The target is a DUF3293 domain-containing protein from Campylobacterota, or possibly one domain of it. Its binding site spreads over several strands, their loops and a helix bearing aromatic side chains.

Target sequence: MRFNVIGIGDYIGKCIYDEAEDALLIDGEIVLDFKKKYKDYLKYTKFMIHSLSGREWISFQFLPQNVETLKRKFAIITAYNPKGMIYNDFLNFLRNTELESVIKAFGYESYLSIGELFDYSEKSFIIYDIEKEEALNIAKKFDQYSIFYNSGEYISITECDTGKDILKYEYKKHYK

Starting minibinder, 64 residues: MKKIFKESFKRKGITYDVEYSWYETKNKKIYNLILYPSKGKIKEMQLIIDFKNKIAILKLIKII

This is the structural model for those sequences.
């Protein structure tokens, strides 16, 4: 659906917001492509995770060197900045404390992890041996847009509201 | 520590470098934008998408 953009501005031309593409258009040309930019940024997200072999980095750009880590299903979930609202460090700490309590109450093996995207970082938890649907439900309870998931066959960034993979890399298809 | 997205576009000979972040409320999505034109003043703007009323509002917050 397209919304006419009303407002005071120095912009020249007809301004429209396209809901389906999450984009701003002026005179029919895309000037800001929020959805595409978000997808582009996501592929540069990396996580410092704790595994049985120690600390490892994982991302869509590179997989961990320890293949045992990839054989276990896991999710990475944060409670930081619900629905993109910027919270201060104390509020984000309190929300992550609650998330940790929920994870522990379910009985999952979990560790602190650190997600990084360029110069931004946030604390998160890696949760081992969790099914994708349950991980999505937990993250949705904490108003998160997406999770990082490893199935044992692929990694993905998966949207909480739809269960659709925003990004997916089927690493097992490229090896045995 | 703020997740900031960056995009650029060009219109009528002026390049706009844009920094933005967003948040959502129940029925709205709000983009906070800072526009850095190649000519002219820096502008802080807000794009408010109201999904309930099917309208979008672009506000000028500040000229720097």
């Amino acid at each position: 659906m397209r919304f006419n953009v009303i407002g005071i501005g120095d912009y020249i031309g007809k301004c429209i917001y396209d809901e389906a593409e999450d984009a701003l258009l002026i005179d029919g040309e895309i000037v800001l492509d929020f959805k595409k930019k978000y997808k582009d940024y996501l592929k540069y997200t990396k996580f410092m995770i704790h595994s049985l072999s120690g600390r490892e980095w994982i991302s869509f750009q590179f997989l961990p060197q320890n293949v045992e880590t990839l054989k276990r299903k896991f999710a990475i979930i944060t409670a930081y900045n619900p629905k993109g609202m910027i919270y201060n460090d104390f509020l984000n700490f309190l929300r992550n404390t609650e998330l940790e309590s929920v994870i522990k109450a379910f009985g999952y093996e979990s560790y602190l992890s650190i997600g990084e995207l360029f110069d931004y970082s946030e604390k998160s938890f890696i949760i081992y041996d969790i099914e994708k649907e349950e991980a999505l439900n937990i993250a949705k309870k904490f108003d998160q847009y997406s999770i990082f998931y490893n199935s044992g066959e692929y990694i993905s960034i998966t949207e909480c509201d739809t269960g659709k993979d925003i990004l997916k890399y089927e690493y097992k298809k490229h090896y045995k | 520590m703020k997740k900031i997205f960056k995009e650029s576009f060009k219109r009528k000979g002026i390049t706009y470098d844009v920094e933005y972040s967003w948040y959502e409320t129940k029925n709205k999505k709000i983009y906070n934008l800072i526009l850095y034109p190649s000519k002219g003043k820096i502008k802080e703007m807000q794009l408010i998408i109201d999904f309930k009323n099917k309208i979008a509002i672009l506000k000028l917050i500040k000229i720097i």

The binder's first strand lies along target V31 to D33, its middle strands cover target F34 and Y38, and its fifth strand pairs with the target backbone from N4 to I8. All structures and changes in binding here come from computation, not experiment. Each candidate is made from the best design so far and compared with it.

The first candidate combines K to L at position 3, E to V at position 7 and R to K at position 11. Predicted affinity falls. The original side chains meet target Y120, the L32/D33/K37 patch and I26/D27, respectively. The altered binder cannot be placed reliably, so no single replacement can be blamed, and the starting design stays.

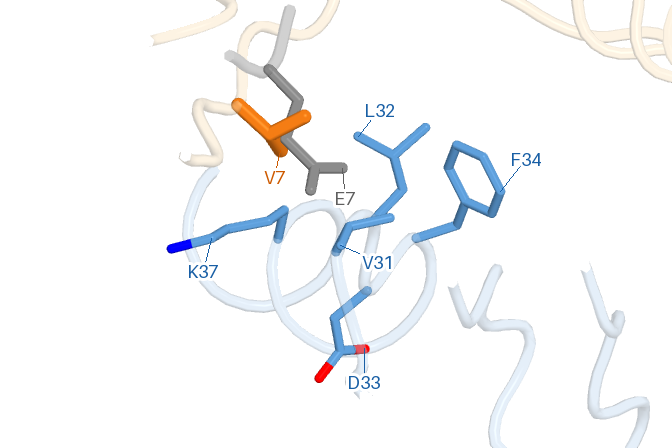
E to V at binder position 7, with the old side chain gray, the new one orange and target residues including L32, D33 and K37 blue. Each close-up shows one of several predicted models, with close polar atoms joined by dashes; some don't hold up in repeat predictions, and the text doesn't count them.

With R to K at position 11 alone, predicted affinity rises, and the replacement is kept. This first-strand arginine rests against target I26 and forms a salt bridge with D27; lysine touches both without the bridge. Binder F9 gains contact with target I26, while binder L58 loses a backbone hydrogen bond to target I8. The smaller side chain may let the strand settle better around I26.

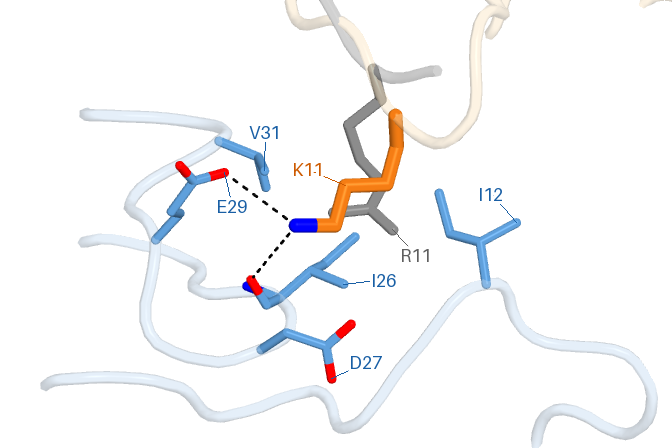
R to K at binder position 11, beside target I26, D27 and V31.

Changing K to Q at position 2 leaves predicted affinity about level, so it is not adopted. In the binder's N-terminal loop, lysine's contact with target I86 gives way to glutamine's with N81 and G84. Binder M1 picks up contacts, but binder F5 loses target K37, and the gains and losses may cancel.

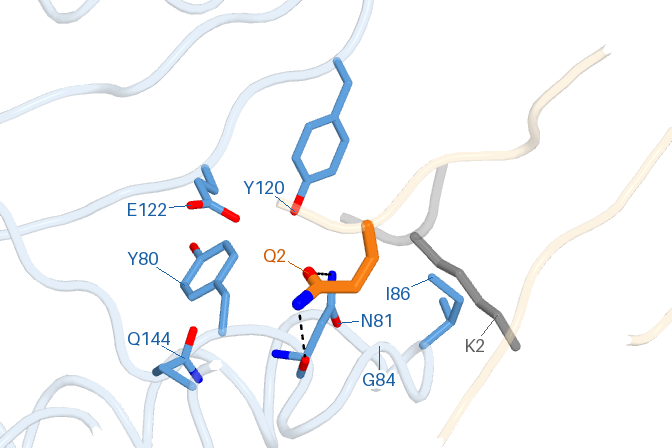
K to Q at binder position 2 near target N81, G84 and I86, with the old binder overlaid on the new pose.

Next come E to Q at position 7, S to K at position 8 and K to G at position 54, which together lower predicted affinity. Glutamine keeps the hydrogen bond to the target D33 backbone but loses K37. The new lysine finds no steady partner where serine grazed target V31, and glycine gives up most of a fifth-strand contact with target M1 and F3. Any of these could contribute, and none is kept.

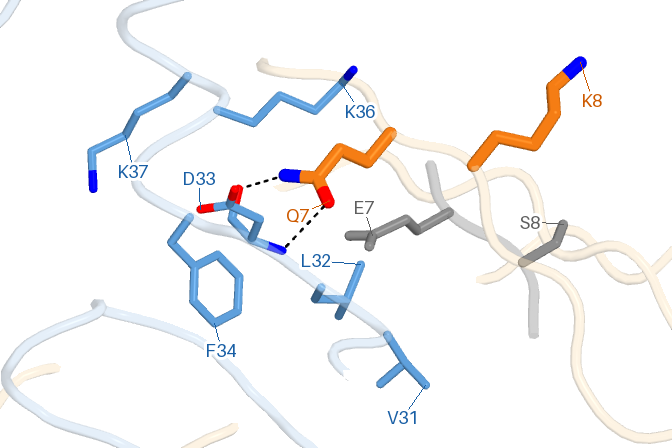
E to Q at binder position 7 and S to K at position 8, alongside target V31, D33 and K37.

For K to R at position 3, Y to F at position 20 and K to A at position 29, predicted affinity falls sharply. The old residues contact target Y41, F34 and D22, respectively. Alanine cannot preserve the salt bridge to D22, but without a trustworthy model of the new complex the cause stays open. The set is dropped.

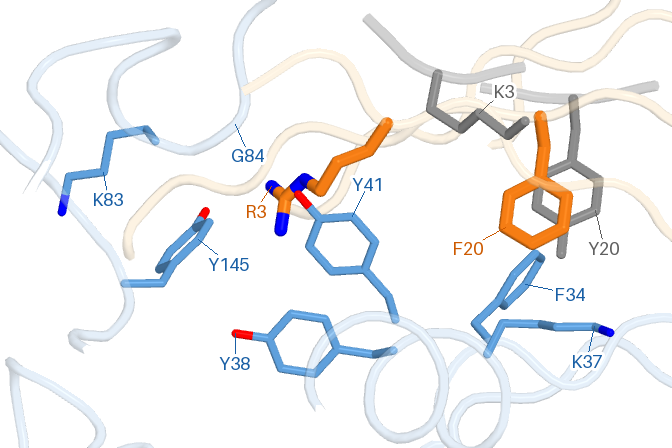
K to R at binder position 3 and Y to F at position 20, with target F34, Y38 and Y41.

K to I at position 3 raises predicted affinity and is carried forward. This loop lysine lies against target Y41, whereas isoleucine settles against L117 and Y120, a hydrophobic surface that plausibly suits a branched, uncharged side chain. Hydrogen bonds also appear from the backbones of binder K6 and E24 to target Y41 and K83.

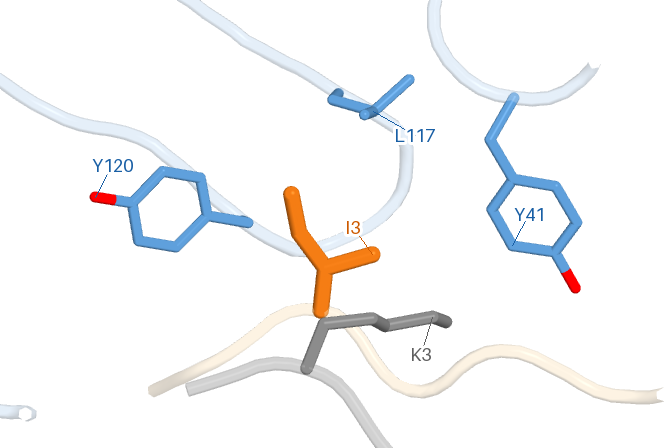
K to I at binder position 3, among target Y41, L117 and Y120.

Replacing F with W at position 9 brings a large fall in predicted affinity, so phenylalanine stays. Both rings reach from the first strand to target I26, V31 and L32. Nearby, however, binder E7 loses its packing against target D33, and binder V18 loses target L32. The larger indole may fit only by displacing its neighbours.

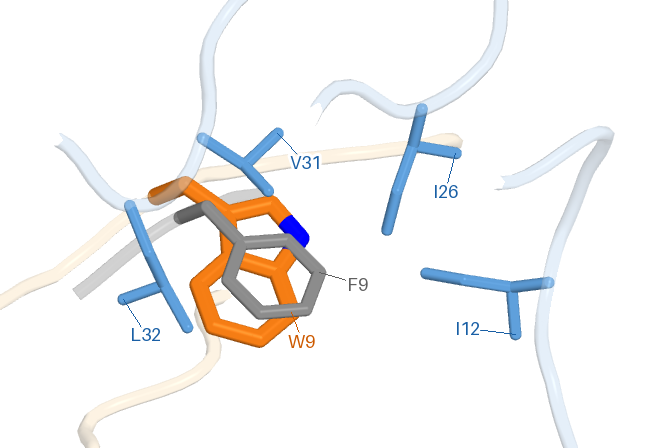
F to W at binder position 9, against target I26, V31 and L32.

Another candidate carries L to P at position 33, K to R at position 43 and I to N at position 55. Predicted affinity falls, and it is set aside. Arginine makes a salt bridge with target D10 where lysine had no stable contact. But proline loses leucine's light touch on target L32 and F34, and asparagine trades isoleucine's contact with target I6 for a brush with F3. Proline also lacks a backbone NH, which could disturb the binder's third strand.

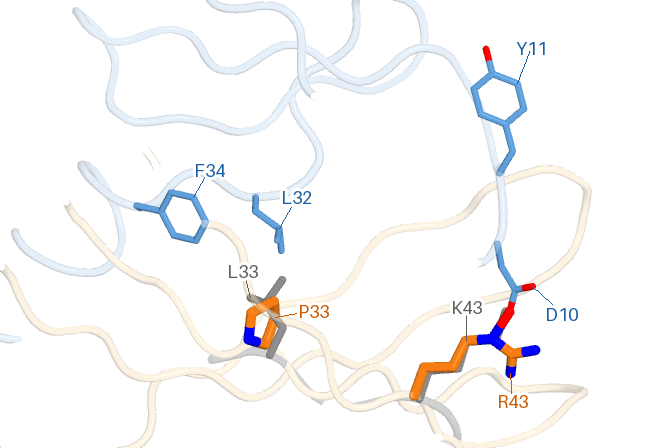
K to R at binder position 43 and L to P at position 33, with target D10, L32 and F34.

Y to R at position 31 sends predicted affinity steeply down and is rejected. This third-strand tyrosine hydrogen-bonds to target D22 and leans on F34. Arginine retains both partners and even makes a salt bridge with D22, though binder E24 loses its backbone bond to target K83. A rigid ring probably covers F34 in a way that a flexible, charged chain cannot.

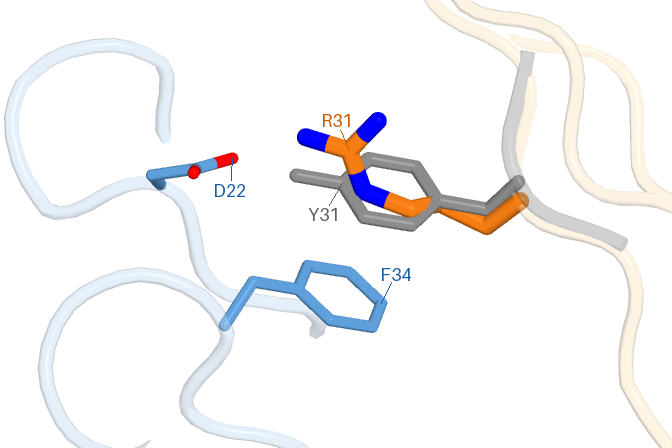
Y to R at binder position 31, beside target D22 and F34.

On the same strand, K to R at position 29 lowers predicted affinity, so lysine remains. Either side chain forms a salt bridge with target D22, and the contacts do not explain the difference.

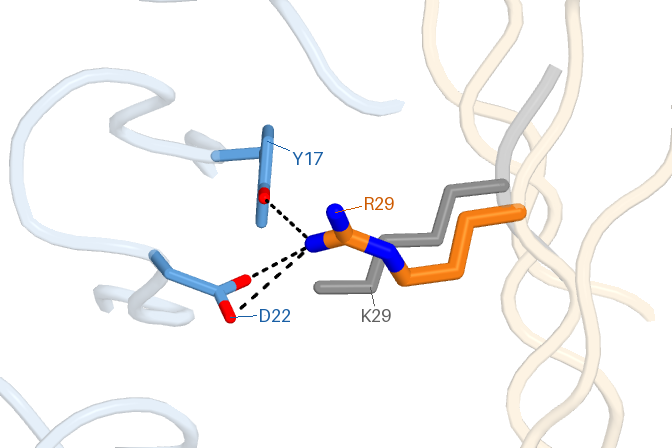
K to R at binder position 29, near target Y17 and D22.

With F to A at position 9, predicted affinity drops a long way, and the candidate is discarded. No dependable binding arrangement emerges. A methyl group is presumably too small to replace the ring over target I26, V31 and L32.

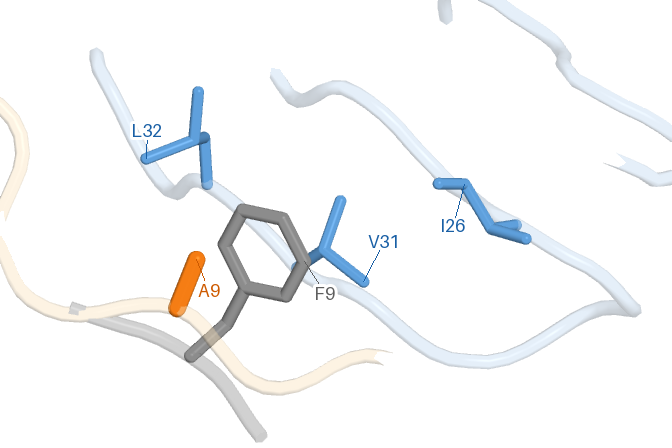
F to A at binder position 9, with target I26, V31 and L32.

E to L at position 7 produces a steep fall in predicted affinity, so glutamate is retained. It contacts target L32, D33 and K37, whereas the leucine variant has no well-defined position on the target. Leucine cannot make the side-chain hydrogen bond to the D33 backbone. That bond may help align the strand, since the earlier valine candidate also lacked a clear pose while the glutamine candidate kept both bond and pose.

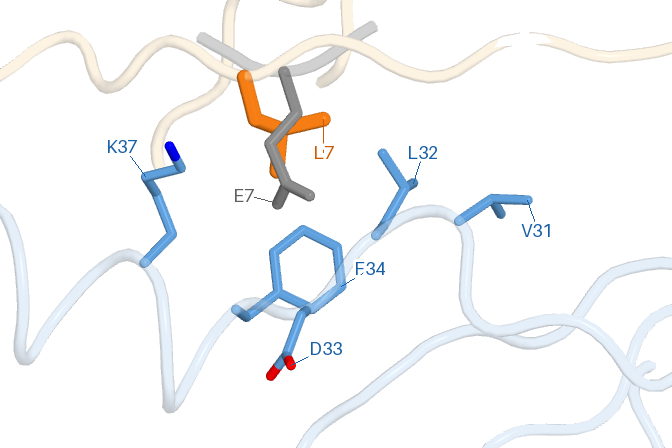
E to L at binder position 7, with target L32, D33 and K37.

After F to H at position 9, predicted affinity falls heavily, and the best design so far is unchanged. The modelled complex is too uncertain to read contacts from. Histidine is aromatic but smaller and more polar, and likely a poor match for the aliphatic patch of target I26, V31 and L32.

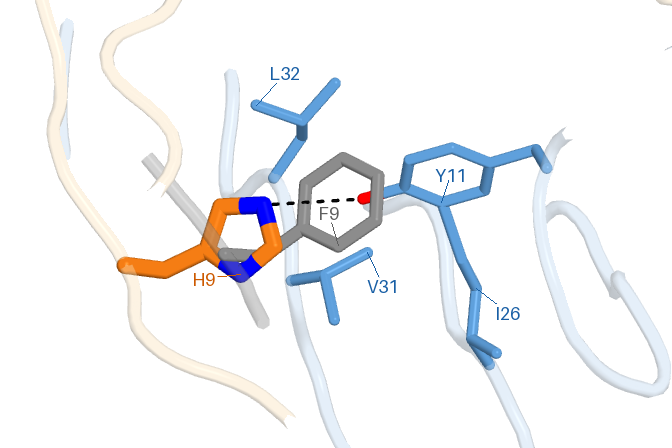
H in place of F at binder position 9, near target I26, V31 and L32.

K to Q at position 2 now returns, next to binder I3. Predicted affinity rises, and glutamine is kept. Where lysine touched target I86, this residue contacts N81 and Q144, hydrogen-bonds to the G84 backbone and uses its own backbone to bond to N81 and Y120. Binder M1 gains target Y41, F47 and Q144, though some contacts elsewhere go, including binder F5 with target Y38. Only position 3 differs from the earlier attempt, suggesting that isoleucine positions the loop for these bonds.

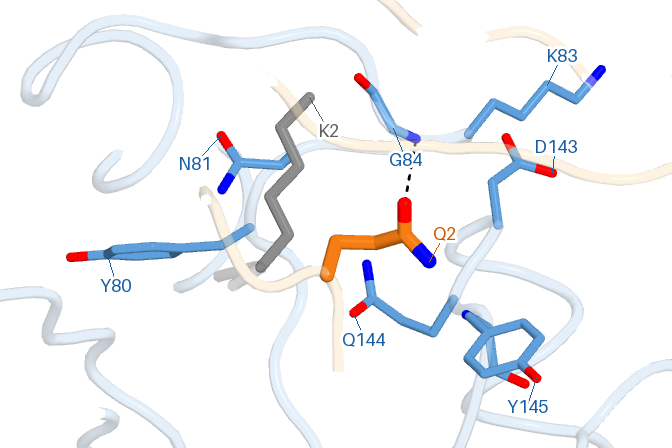
K to Q at binder position 2 near target N81, G84 and Q144, with the old binder overlaid on the new pose.

Combining F to L at position 9, Y to F at position 20 and S to T at position 21 makes predicted affinity fall sharply. The ring at position 9 now spans target I12, I26 and V31, while leucine reaches V31 and L32. On the second strand, binder F20 keeps target F34 and exchanges L32 for K37, and threonine adds target I86 and a hydrogen bond to serine's partner, G84. Binder E7 gains a salt bridge with target K37 but loses its bond to the D33 backbone. A shifted first strand could be responsible, but no replacement is isolated, and all are dropped.

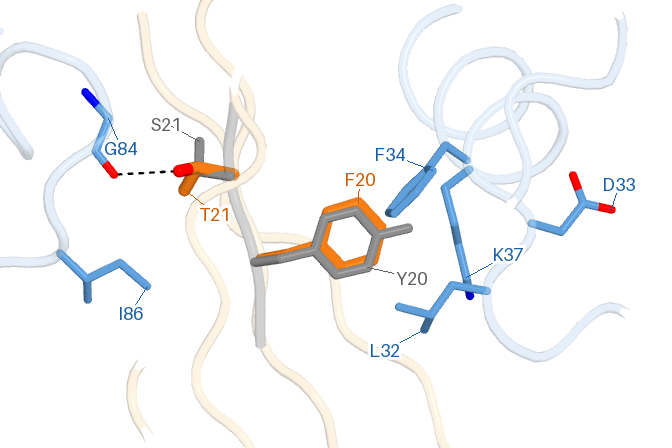
Y to F at binder position 20 and S to T at position 21, with target F34, K37, G84 and I86.

With F to Y at position 9, W to F at position 22 and M to R at position 45, predicted affinity rises, and all three are kept. Tyrosine retains only target V31, and the smaller ring at position 22 holds target Y38 and Y145 but loses Y41. On the fourth strand, where methionine only skimmed target I8, arginine forms a salt bridge with D10 and lies against I12. Binder I57 and L58 also gain target I8 and I12, although binder E24 comes near the like-charged target E159. Gains along this edge may outweigh the lost aromatic contacts, but the credit cannot be divided.

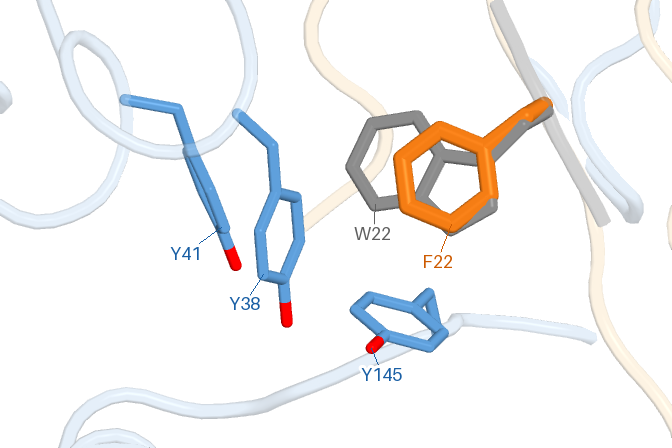
W to F at binder position 22, among target Y38, Y41 and Y145.

That candidate is the best overall, with predicted affinity far above the start and a confidently modelled interface. It carries Q2, I3, Y9, K11, F22 and R45.

Final sequence: MQIIFKESYKKKGITYDVEYSFYETKNKKIYNLILYPSKGKIKERQLIIDFKNKIAILKLIKII

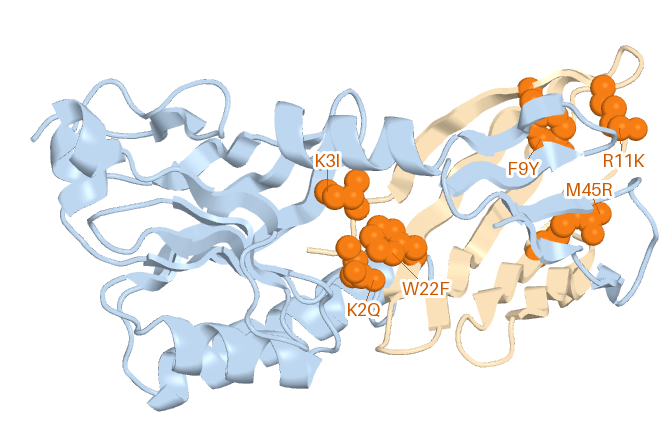
The whole final complex, with the target pale blue, the binder pale orange and side chains that differ from the start as orange spheres.

The predictions favor a binder whose first strand fits closely over target I26 and V31 to D33. Binder position 9 does best with a six-membered aromatic ring: phenylalanine, or tyrosine alongside its companion replacements. Position 7 favors glutamate, bonded to the target D33 backbone, and position 11 favors lysine over arginine, with the salt bridge to target D27 present in the final model. At the N-terminus, isoleucine at position 3 suits target L117 and Y120, and glutamine at position 2 helps once it is there.

On the neighbouring strands, the predictions favor keeping binder Y31 and K29 against target D22. The best model also has aromatics at positions 20 and 22 over target F34 and Y38, positive side chains at 43 and 45 near target D10, and fifth-strand backbone pairing, though these are not tested separately. The replacements to avoid are tryptophan, alanine or histidine at position 9, leucine at 7, and arginine at 29 or 31, even where it offers a salt bridge.